Student: The target is acylphosphatase from Negativicutes: MKRLFAQAYGRVQGVGFRYFVQSAAKKYGLSGWVKNMSDGSVTMEVQGDAPKLDSLFAEIKKGNVFIKVARIDTKSINIVDGDNGFDIKY

The starting nanobody, numbered sequentially like the target, is: QVQLVESGGGLVQAGGSLRLSCAASGRTPSILPMGWFRQAPGKEREFVAVVDFRGGTTDYAHSVKGRFTISRDNAKNTVYLQMNSLKPEDTAVYYCAVAALIRGGSVKGYWGQGTQVTVSS

Predicted complex (target, then binder):
């Protein structure tokens, strides 16, 4: 069980990226949130099993025809007890 | 499978306007983004604009921002590109694209046949 903070750069806003991340996180049983930032980047916190986190970030890096992640920075952070679900923050 | 049909291209003088349409049929892509790319002769296909399924969140290439507006009508499964203040460098084949769900929940990109836009000086 670990929690990561991540910040994604590239073509990541206005392209369905937050829904993409939420859908993948729910598929892998991960909790946390994802939010658009005013500088055009997207931040997230994601918590769960390490192999499932790896799967999520592999999908994020792959993207799709519209989503292009040019760079994603990750950092380990403290676990949040009782964290449930995966929300899109505004 | 998703089929995309573009229309609205043509010849227009610089400074003029055109409105492109792209109708999607087959599986409904209403929950995934739709958008436009373009390809000028001898160049790689480049991103133009994209809109999310709700029509509120959009993004544009820097070269068209402020001049082009993307919108969508989910009831008709159609996306539009309003192109104003057209320049000769906007001359290209314009392709509609969608990222759509396929078997097993994977996401695949689909493309239309393209519509020619020619901007004369």
């Amino acid at each position: 069980m670990k929690r990561l903070f991540a910040q994604a750069y590239g073509r990541v806003q206005g392209v369905g990226f937050r829904y993409f991340v939420q859908s993948a996180a729910k598929k892998y049983g991960l909790s946390g949130w994802v939010k658009n930032m005013s500088d055009g980047s997207v931040t997230m916190e994601v918590q769960g099993d390490a192999p499932k986190l790896d799967s999520l970030f592999a999908e994020i890096k792959k993207g799709n025809v519209f989503i292009k992640v040019a760079r994603i920075d990750t950092k380990s952070i403290n676990i949040v007890d009782g964290d449930n679900g995966f929300d899109i923050k505004y | 499978q998703v089929q995309l049909v573009e229309s609205g291209g043509g010849l227009v003088q610089a400074g003029g306007s055109l409105r492109l349409s792209c109708a999607a049929s087959g599986r409904t892509p209403s929950i995934l983004p739709m958008g436009w790319f373009r390809q000028a002769p001898g160049k790689e296909r480049e991103f133009v604009a994209v809109v999310d399924f709700r029509g509120g969140t959009t993004d544009y290439a820097h070269s068209v921002k402020g001049r082009f507006t993307i919108s969508r009508d989910n009831a008709k499964n159609t996306v539009y590109l309003q192109m104003n203040s057209l320049k000769p460098e906007d001359t290209a084949v314009y392709y509609c694209a969608v990222a759509a769900l396929i078997r097993g929940g994977s996401v695949k990109g689909y493309w239309g046949q393209g519509t020619q836009v020619t901007v004369s000086s």

Tutor: All structures, and every verdict on whether binding rises, falls or holds, are computed rather than measured.

Student: In the first trial, is the nanobody with P33R, A99V and V107Y predicted to bind more tightly than the starting sequence?

Tutor: No, predicted binding is weaker. Originally, P33 in CDR1 rests on target V15 and F66, while CDR3 residues A99 and V107 meet target F66 and N64, respectively. The variant has no reliable pose. All three replacements are larger, so crowding is plausible, but no single mutation can be blamed.

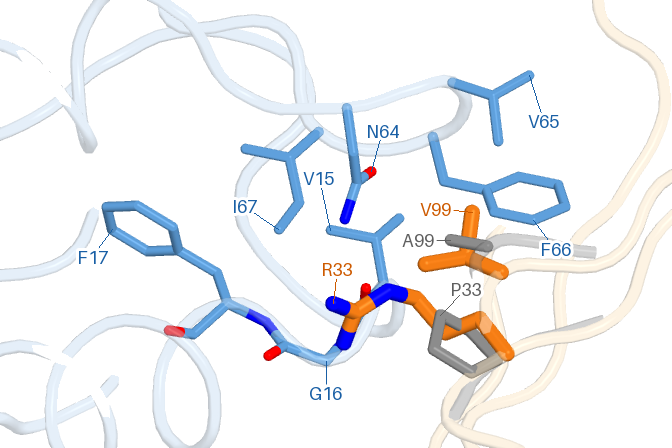
P33R and A99V, overlaid on the earlier pose near target V15, N64 and F66, with old side chains gray, new ones orange and target residues blue. Only one of the repeated predictions is pictured each time, with dashes for its possible hydrogen bonds; the discussion ignores those that don't recur across predictions.

Student: With V107T alone, would the binder be expected to hold the target more firmly?

Tutor: Yes, more firmly in the model. Valine only leans against target N64. Threonine, similar in shape but carrying a hydroxyl, hydrogen-bonds to N64 and touches target F20, which probably suits this partly polar spot. Binder R54 also gains a hydrogen bond to target Y90. This becomes the parent sequence, on which further mutations are made.

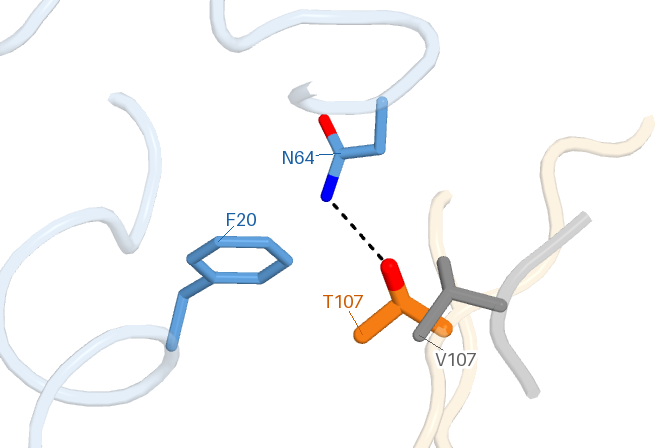
V107T with target F20 and N64.

Student: Is the V50L variant a stronger predicted binder than the parent sequence?

Tutor: No, weaker. V50 in CDR2 sits against the target's hydrophobic V15 and F66, and with leucine no dependable complex emerges. Leucine is hydrophobic too, so its shape may be the problem. Valine stays.

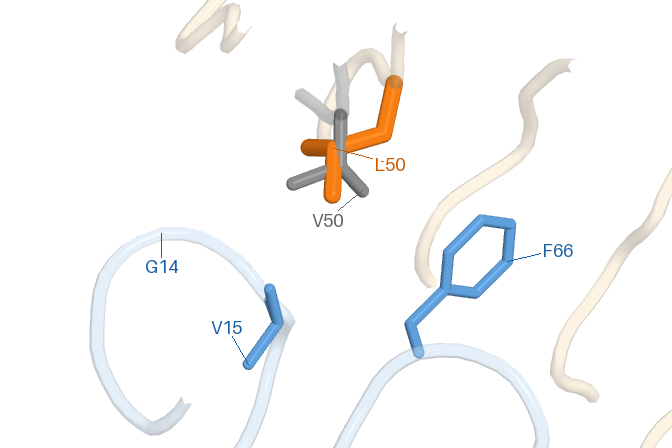
V50L with target G14, V15 and F66.

Student: Would L32I, P33A and G109D together tighten or loosen the modelled grip?

Tutor: Tighten it. In CDR1, I32 keeps leucine's contact with target Y19 and adds G16, while A33 keeps F66 but gives up V15. In CDR3, G109 only grazed target V65, whereas aspartate lies against N64 and V65 and hydrogen-bonds to the V65 backbone.

Binder F47, A97 and A99 also gain contacts along target N64 to F66, although T57 eases off target G14 and the bonds from R54 to Y90 and T107 to N64 disappear. The new backbone bond may help, but credit belongs to the set, which all enters the parent sequence.

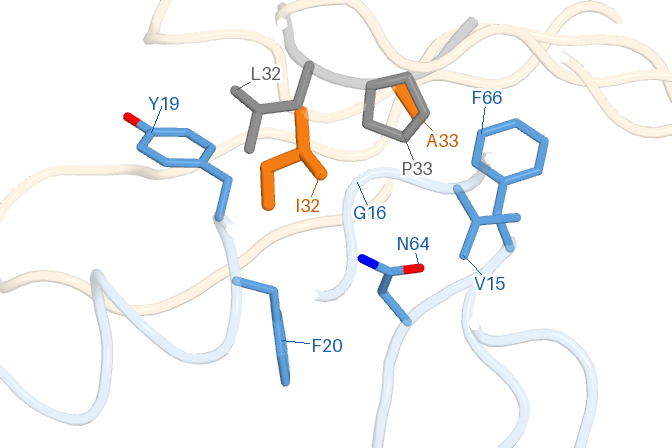
L32I and P33A with target V15, G16, Y19 and F66.

Student: Does the variant with G35A, V98R and T107D bind more tightly in the prediction?

Tutor: No, it is far weaker, and no trustworthy pose is found. In the parent sequence, binder G35 and V98 lie at the fringe of target F66, and T107 touches target F20. Added bulk near F66 or a charge beside F20 could each be costly. We keep none of them.

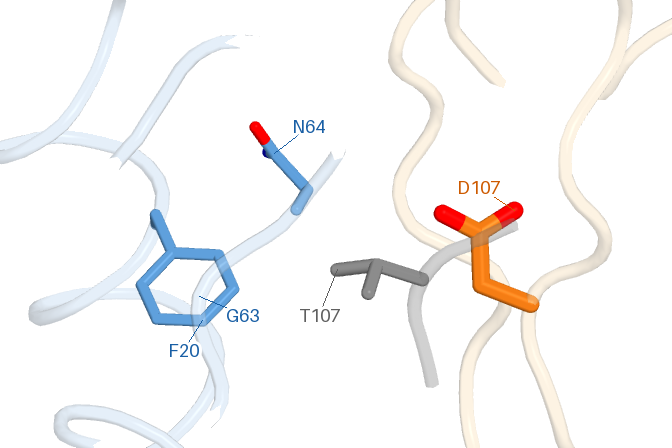
T107D, overlaid on the earlier pose, with target F20, G63 and N64.

Student: With T57G, would the binder be expected to hold on more firmly?

Tutor: Yes, the predicted hold is much firmer. Yet this CDR2 position only brushes target G14 before and after, so the contacts don't explain the gain. Glycine may let the loop adopt a more comfortable backbone shape. T57G joins the parent sequence.

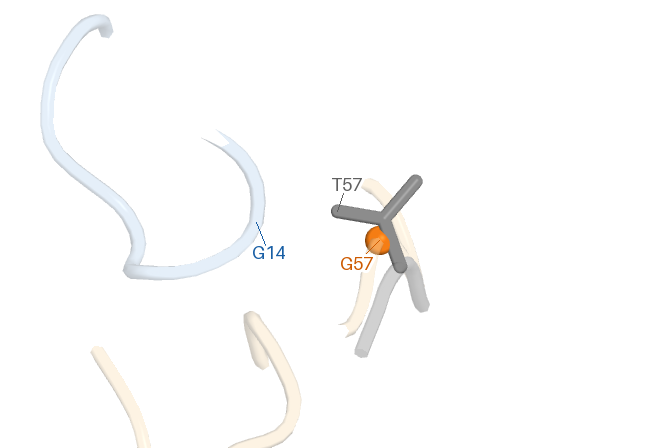
T57G with target G14.

Student: Is the G104S variant a stronger predicted binder?

Tutor: No, about equivalent. Glycine and serine at this CDR3 position both make only glancing contact with target K27, so the added hydroxyl seems to find little to do. The parent sequence is unchanged.

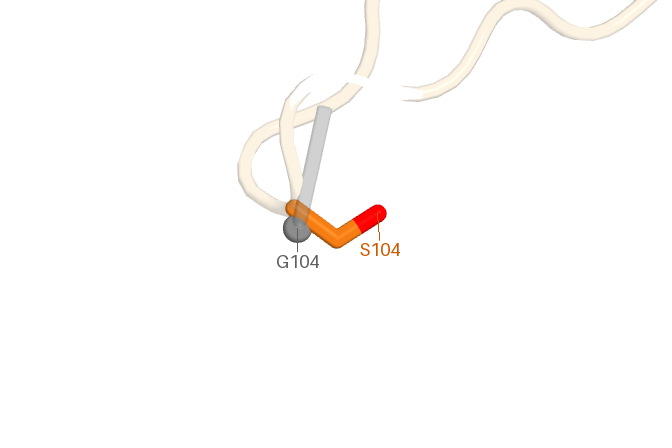
G104S, with no target residue near enough to be drawn.

Student: Would V50Y, R54I and T107F tighten or loosen the computed grip?

Tutor: Loosen it greatly. Y50 keeps target V15 and F66, adds G14 and hydrogen-bonds to the backbone of V15 and G16. I54 touches target Y19 as arginine did, and F107 adds target A24 to F20. However, binder I32 loses target G16, and binder D52 loses G14 and G16. The tyrosine may win its contacts by displacing its neighbors, though its effect isn't isolated. We discard the set.

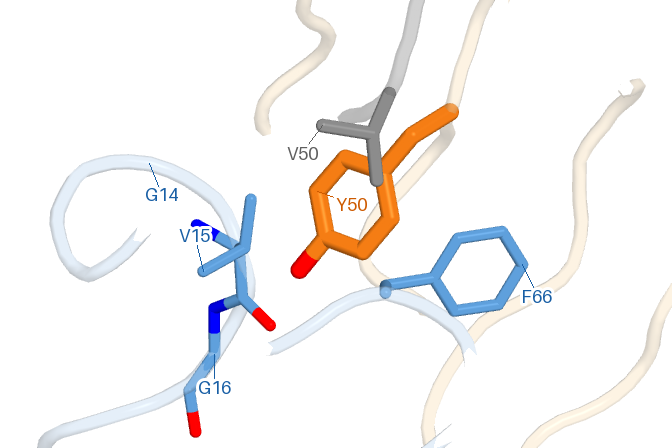
V50Y with target G14, V15, G16 and F66.

Student: Is the variant with V98A, A99V and L101W predicted to bind more tightly?

Tutor: No, binding is expected to be much weaker. In CDR3, position 98 remains marginal and V99 meets target N64 and F66 as alanine did. But L101 spanned target Y19 and S23, and tryptophan keeps only S23. Binder I32, D52 and T107 also lose contacts with target G16, G14 and F20, respectively. The extra bulk may unseat the loops, and the parent sequence stands.

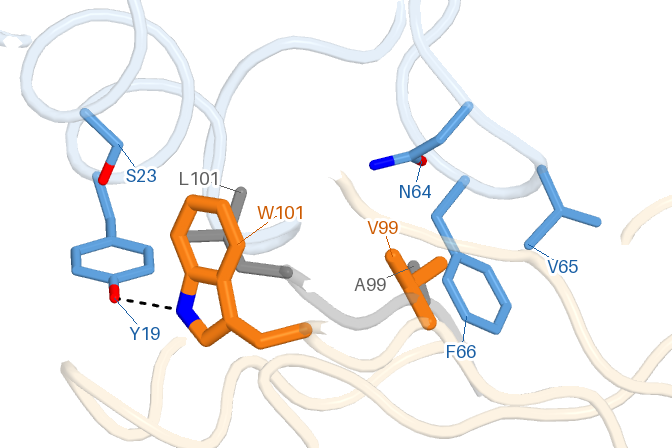
A99V and L101W with target Y19, S23, N64 and F66.

Student: Would I32L, A97Y and A99I give a firmer modelled hold?

Tutor: No, far less firm, with no credible pose. I32L restores a residue that was tolerated earlier, so suspicion falls on the other two. Binder A97 and A99 fit against the target's N64 to F66 stretch, where tyrosine and isoleucine probably lack room. Nothing carries forward.

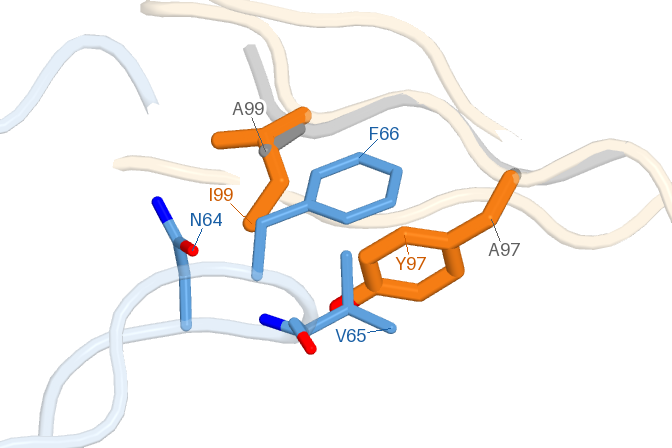
A97Y and A99I, overlaid on the earlier pose, with target N64, V65 and F66.

Student: Is the variant with D52Q, G57L and G105E a stronger predicted binder?

Tutor: No, much weaker. D52 in CDR2 nestles against target G14 and G16, with a backbone-to-backbone hydrogen bond to G14, whereas glutamine merely skims V15 and G16. G105 in CDR3 had a backbone hydrogen bond to target K27, but neither E105 nor L57 keeps steady contact. Binder L101 also loses target S23. An opposite charge near a lysine evidently doesn't guarantee a salt bridge. We drop all three.

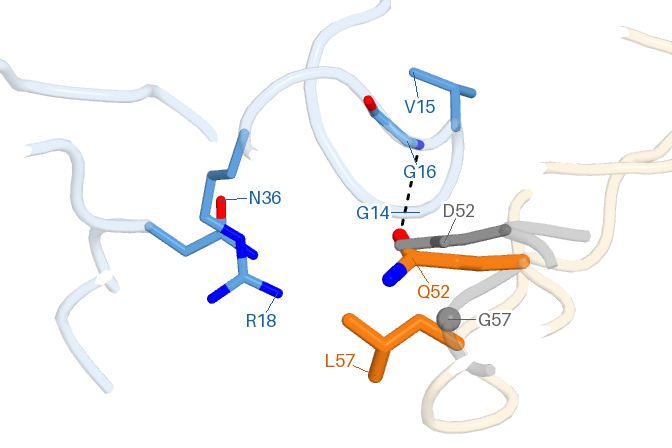
D52Q and G57L with target G14, V15, G16 and R18.

Student: Would G57S, L101I and T107V tighten or loosen the predicted grip?

Tutor: Loosen it sharply. S57 still just grazes target G14, I101 keeps target Y19 but loses S23, and V107 keeps target F20. Binder R54 even gains a hydrogen bond to Y19. These modest shifts explain little, but the set removes G57 and T107, each favorable when introduced alone. The parent sequence stays.

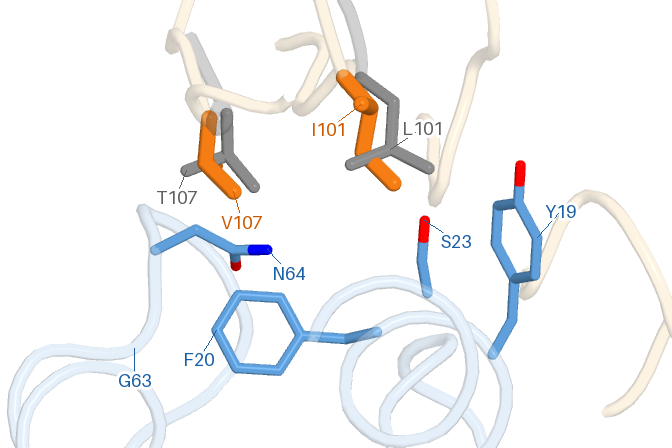
T107V and L101I with target Y19, F20, S23 and N64.

Student: Does the variant with R54K, A99G and D109E bind more tightly in the model?

Tutor: No, far more weakly. K54 preserves the contact with target Y19. Without alanine's methyl group, though, position 99 scarcely reaches target N64 and F66. E109 keeps the bond to the target's V65 backbone but loses N64. Thinner packing along this loop is a plausible cause, and the set is left behind.

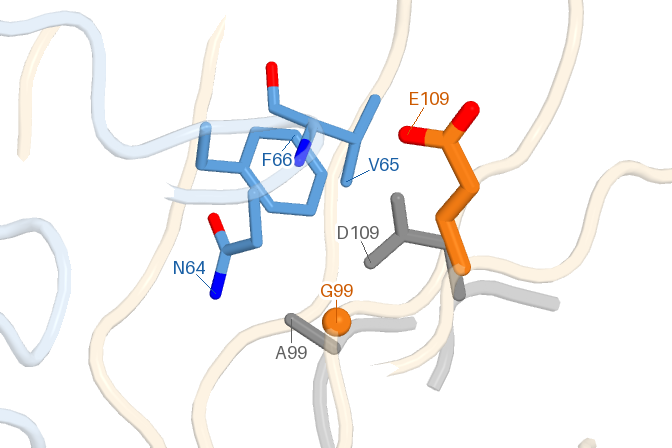
D109E and A99G with target N64, V65 and F66.

Student: With S30R, G104D and D109E, would the binder be expected to hold on more firmly?

Tutor: No, less firmly. R30 in CDR1 hydrogen-bonds to target Y19, which serine hardly reached. D104 stays at the edge of target K27, and E109 retains aspartate's contacts this time. But binder A97 loses target V65, A99 loses N64, and G105 loses its bond to K27. Those losses may outweigh the new bond, so we keep the parent sequence.

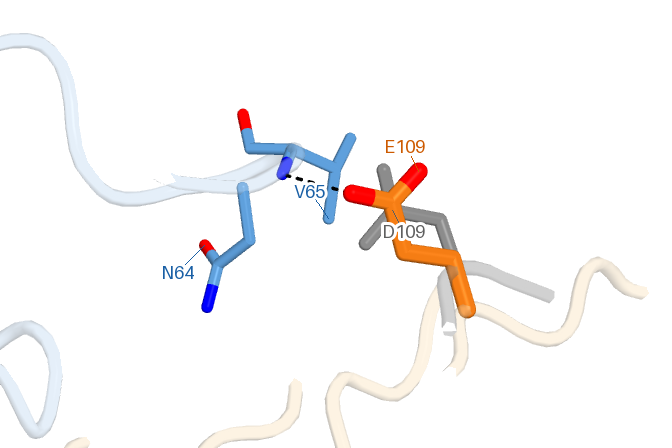
D109E with target N64 and V65.

Student: Is the G35D variant a stronger predicted binder?

Tutor: No, far weaker, and it has no reliable placement on the target. Binder G35 only just contacts target F66, but the absence of a side chain may be what leaves room for that ring. Aspartate would put both bulk and charge into hydrophobic surroundings. Glycine stays.

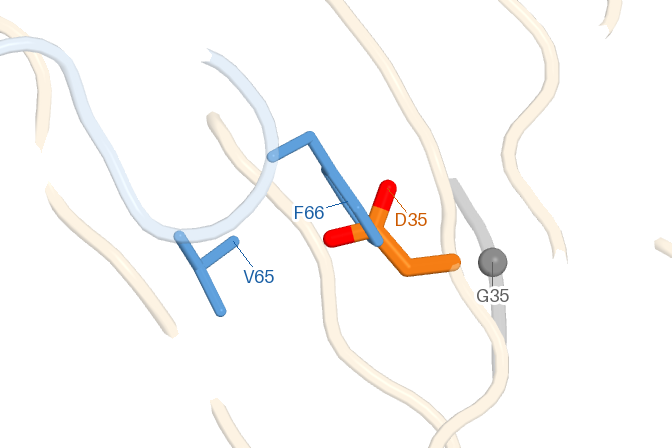
G35D, overlaid on the earlier pose, with target V65 and F66.

Student: Would P29S, L101I and G104S tighten or loosen the modelled grip?

Tutor: Tighten it. Position 29 in CDR1 has no steady target contact either way, and 104 remains peripheral. I101 keeps leucine's contacts with target Y19 and S23 and adds F20. New hydrogen bonds link binder D52 to the target's G16 backbone, R54 to Y19 and S106 to K27, while binder I32 loses G16 and G105 loses its K27 bond.

Isoleucine may fit this helix better, but it also appeared in a much weaker combination, and P29S could act indirectly. All three enter the parent sequence.

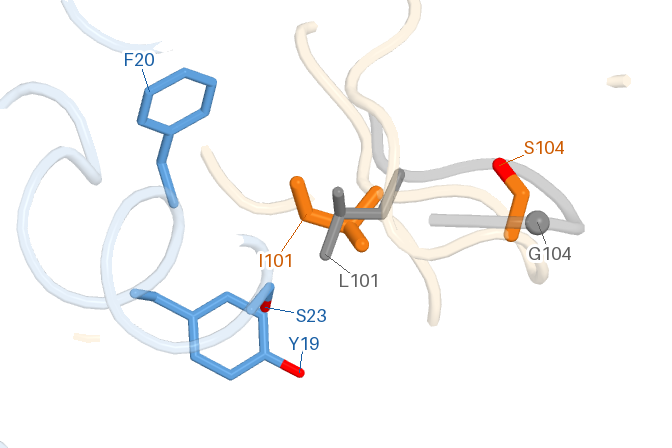
L101I and G104S with target Y19, F20 and S23.

Student: Is the variant with G35A, V51L and G105D predicted to bind more tightly?

Tutor: No, predicted binding is much weaker, without a convincing pose. Binder G35, V51 and G105 only lightly touched the target, at F66, G14 and the S23 to K27 stretch, respectively. The cause isn't isolated, but every variant with a side chain at 35 has lacked a reliable pose. The parent sequence stands.

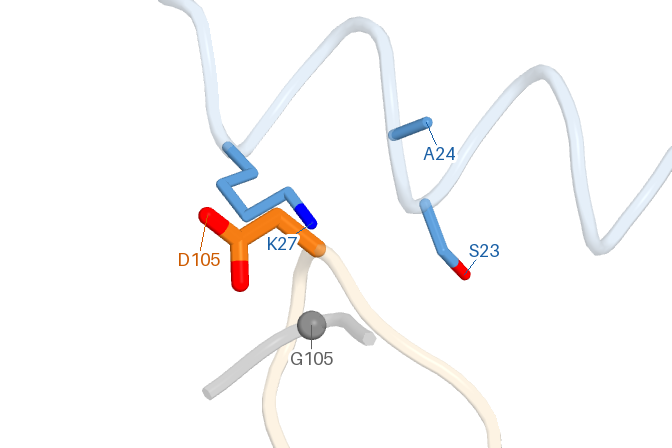
G105D, overlaid on the earlier pose, with target S23, A24 and K27.

Student: Which design is best overall?

Tutor: The one carrying P29S, L32I, P33A, T57G, L101I, G104S, V107T and G109D. Its interface is confidently modelled, and it is predicted to bind far better than the start: QVQLVESGGGLVQAGGSLRLSCAASGRTSSIIAMGWFRQAPGKEREFVAVVDFRGGGTDYAHSVKGRFTISRDNAKNTVYLQMNSLKPEDTAVYYCAVAAIIRSGSTKDYWGQGTQVTVSS

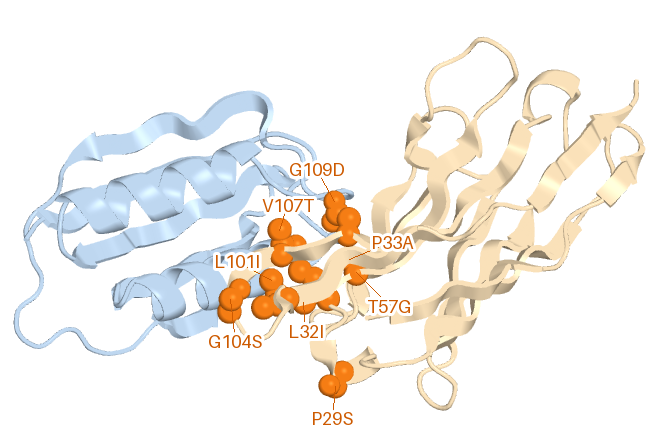
The final complex, with the target pale blue, the binder pale orange and side chains that differ from the start as orange spheres.

Student: So what does this target want from a binder?

Tutor: The predictions favor a close hydrophobic fit around target V65 and F66: small binder residues at 33, 97 and 99, valine at 50, glycine at 35, and the framework aromatics F37, F47 and W111. At the rim they favor short polar side chains, with T107 bonding to target N64 and D109 to the V65 backbone.

On the helix, binder I32, R54 and I101 gather around target Y19, with I101 extending to F20 and S23, and S106 bonds to target K27. Beside the target's G14 to G16 loop, the predictions favor D52 for close contact and glycine at 57.

They argue against any side chain at 35, leucine at 50 and, less certainly because the mutations came in groups, enlarging 97, resizing 99, aromatics at 50, 101 or 107, and acids at 105. Above all, they disfavor adding contacts at the expense of the surrounding fit.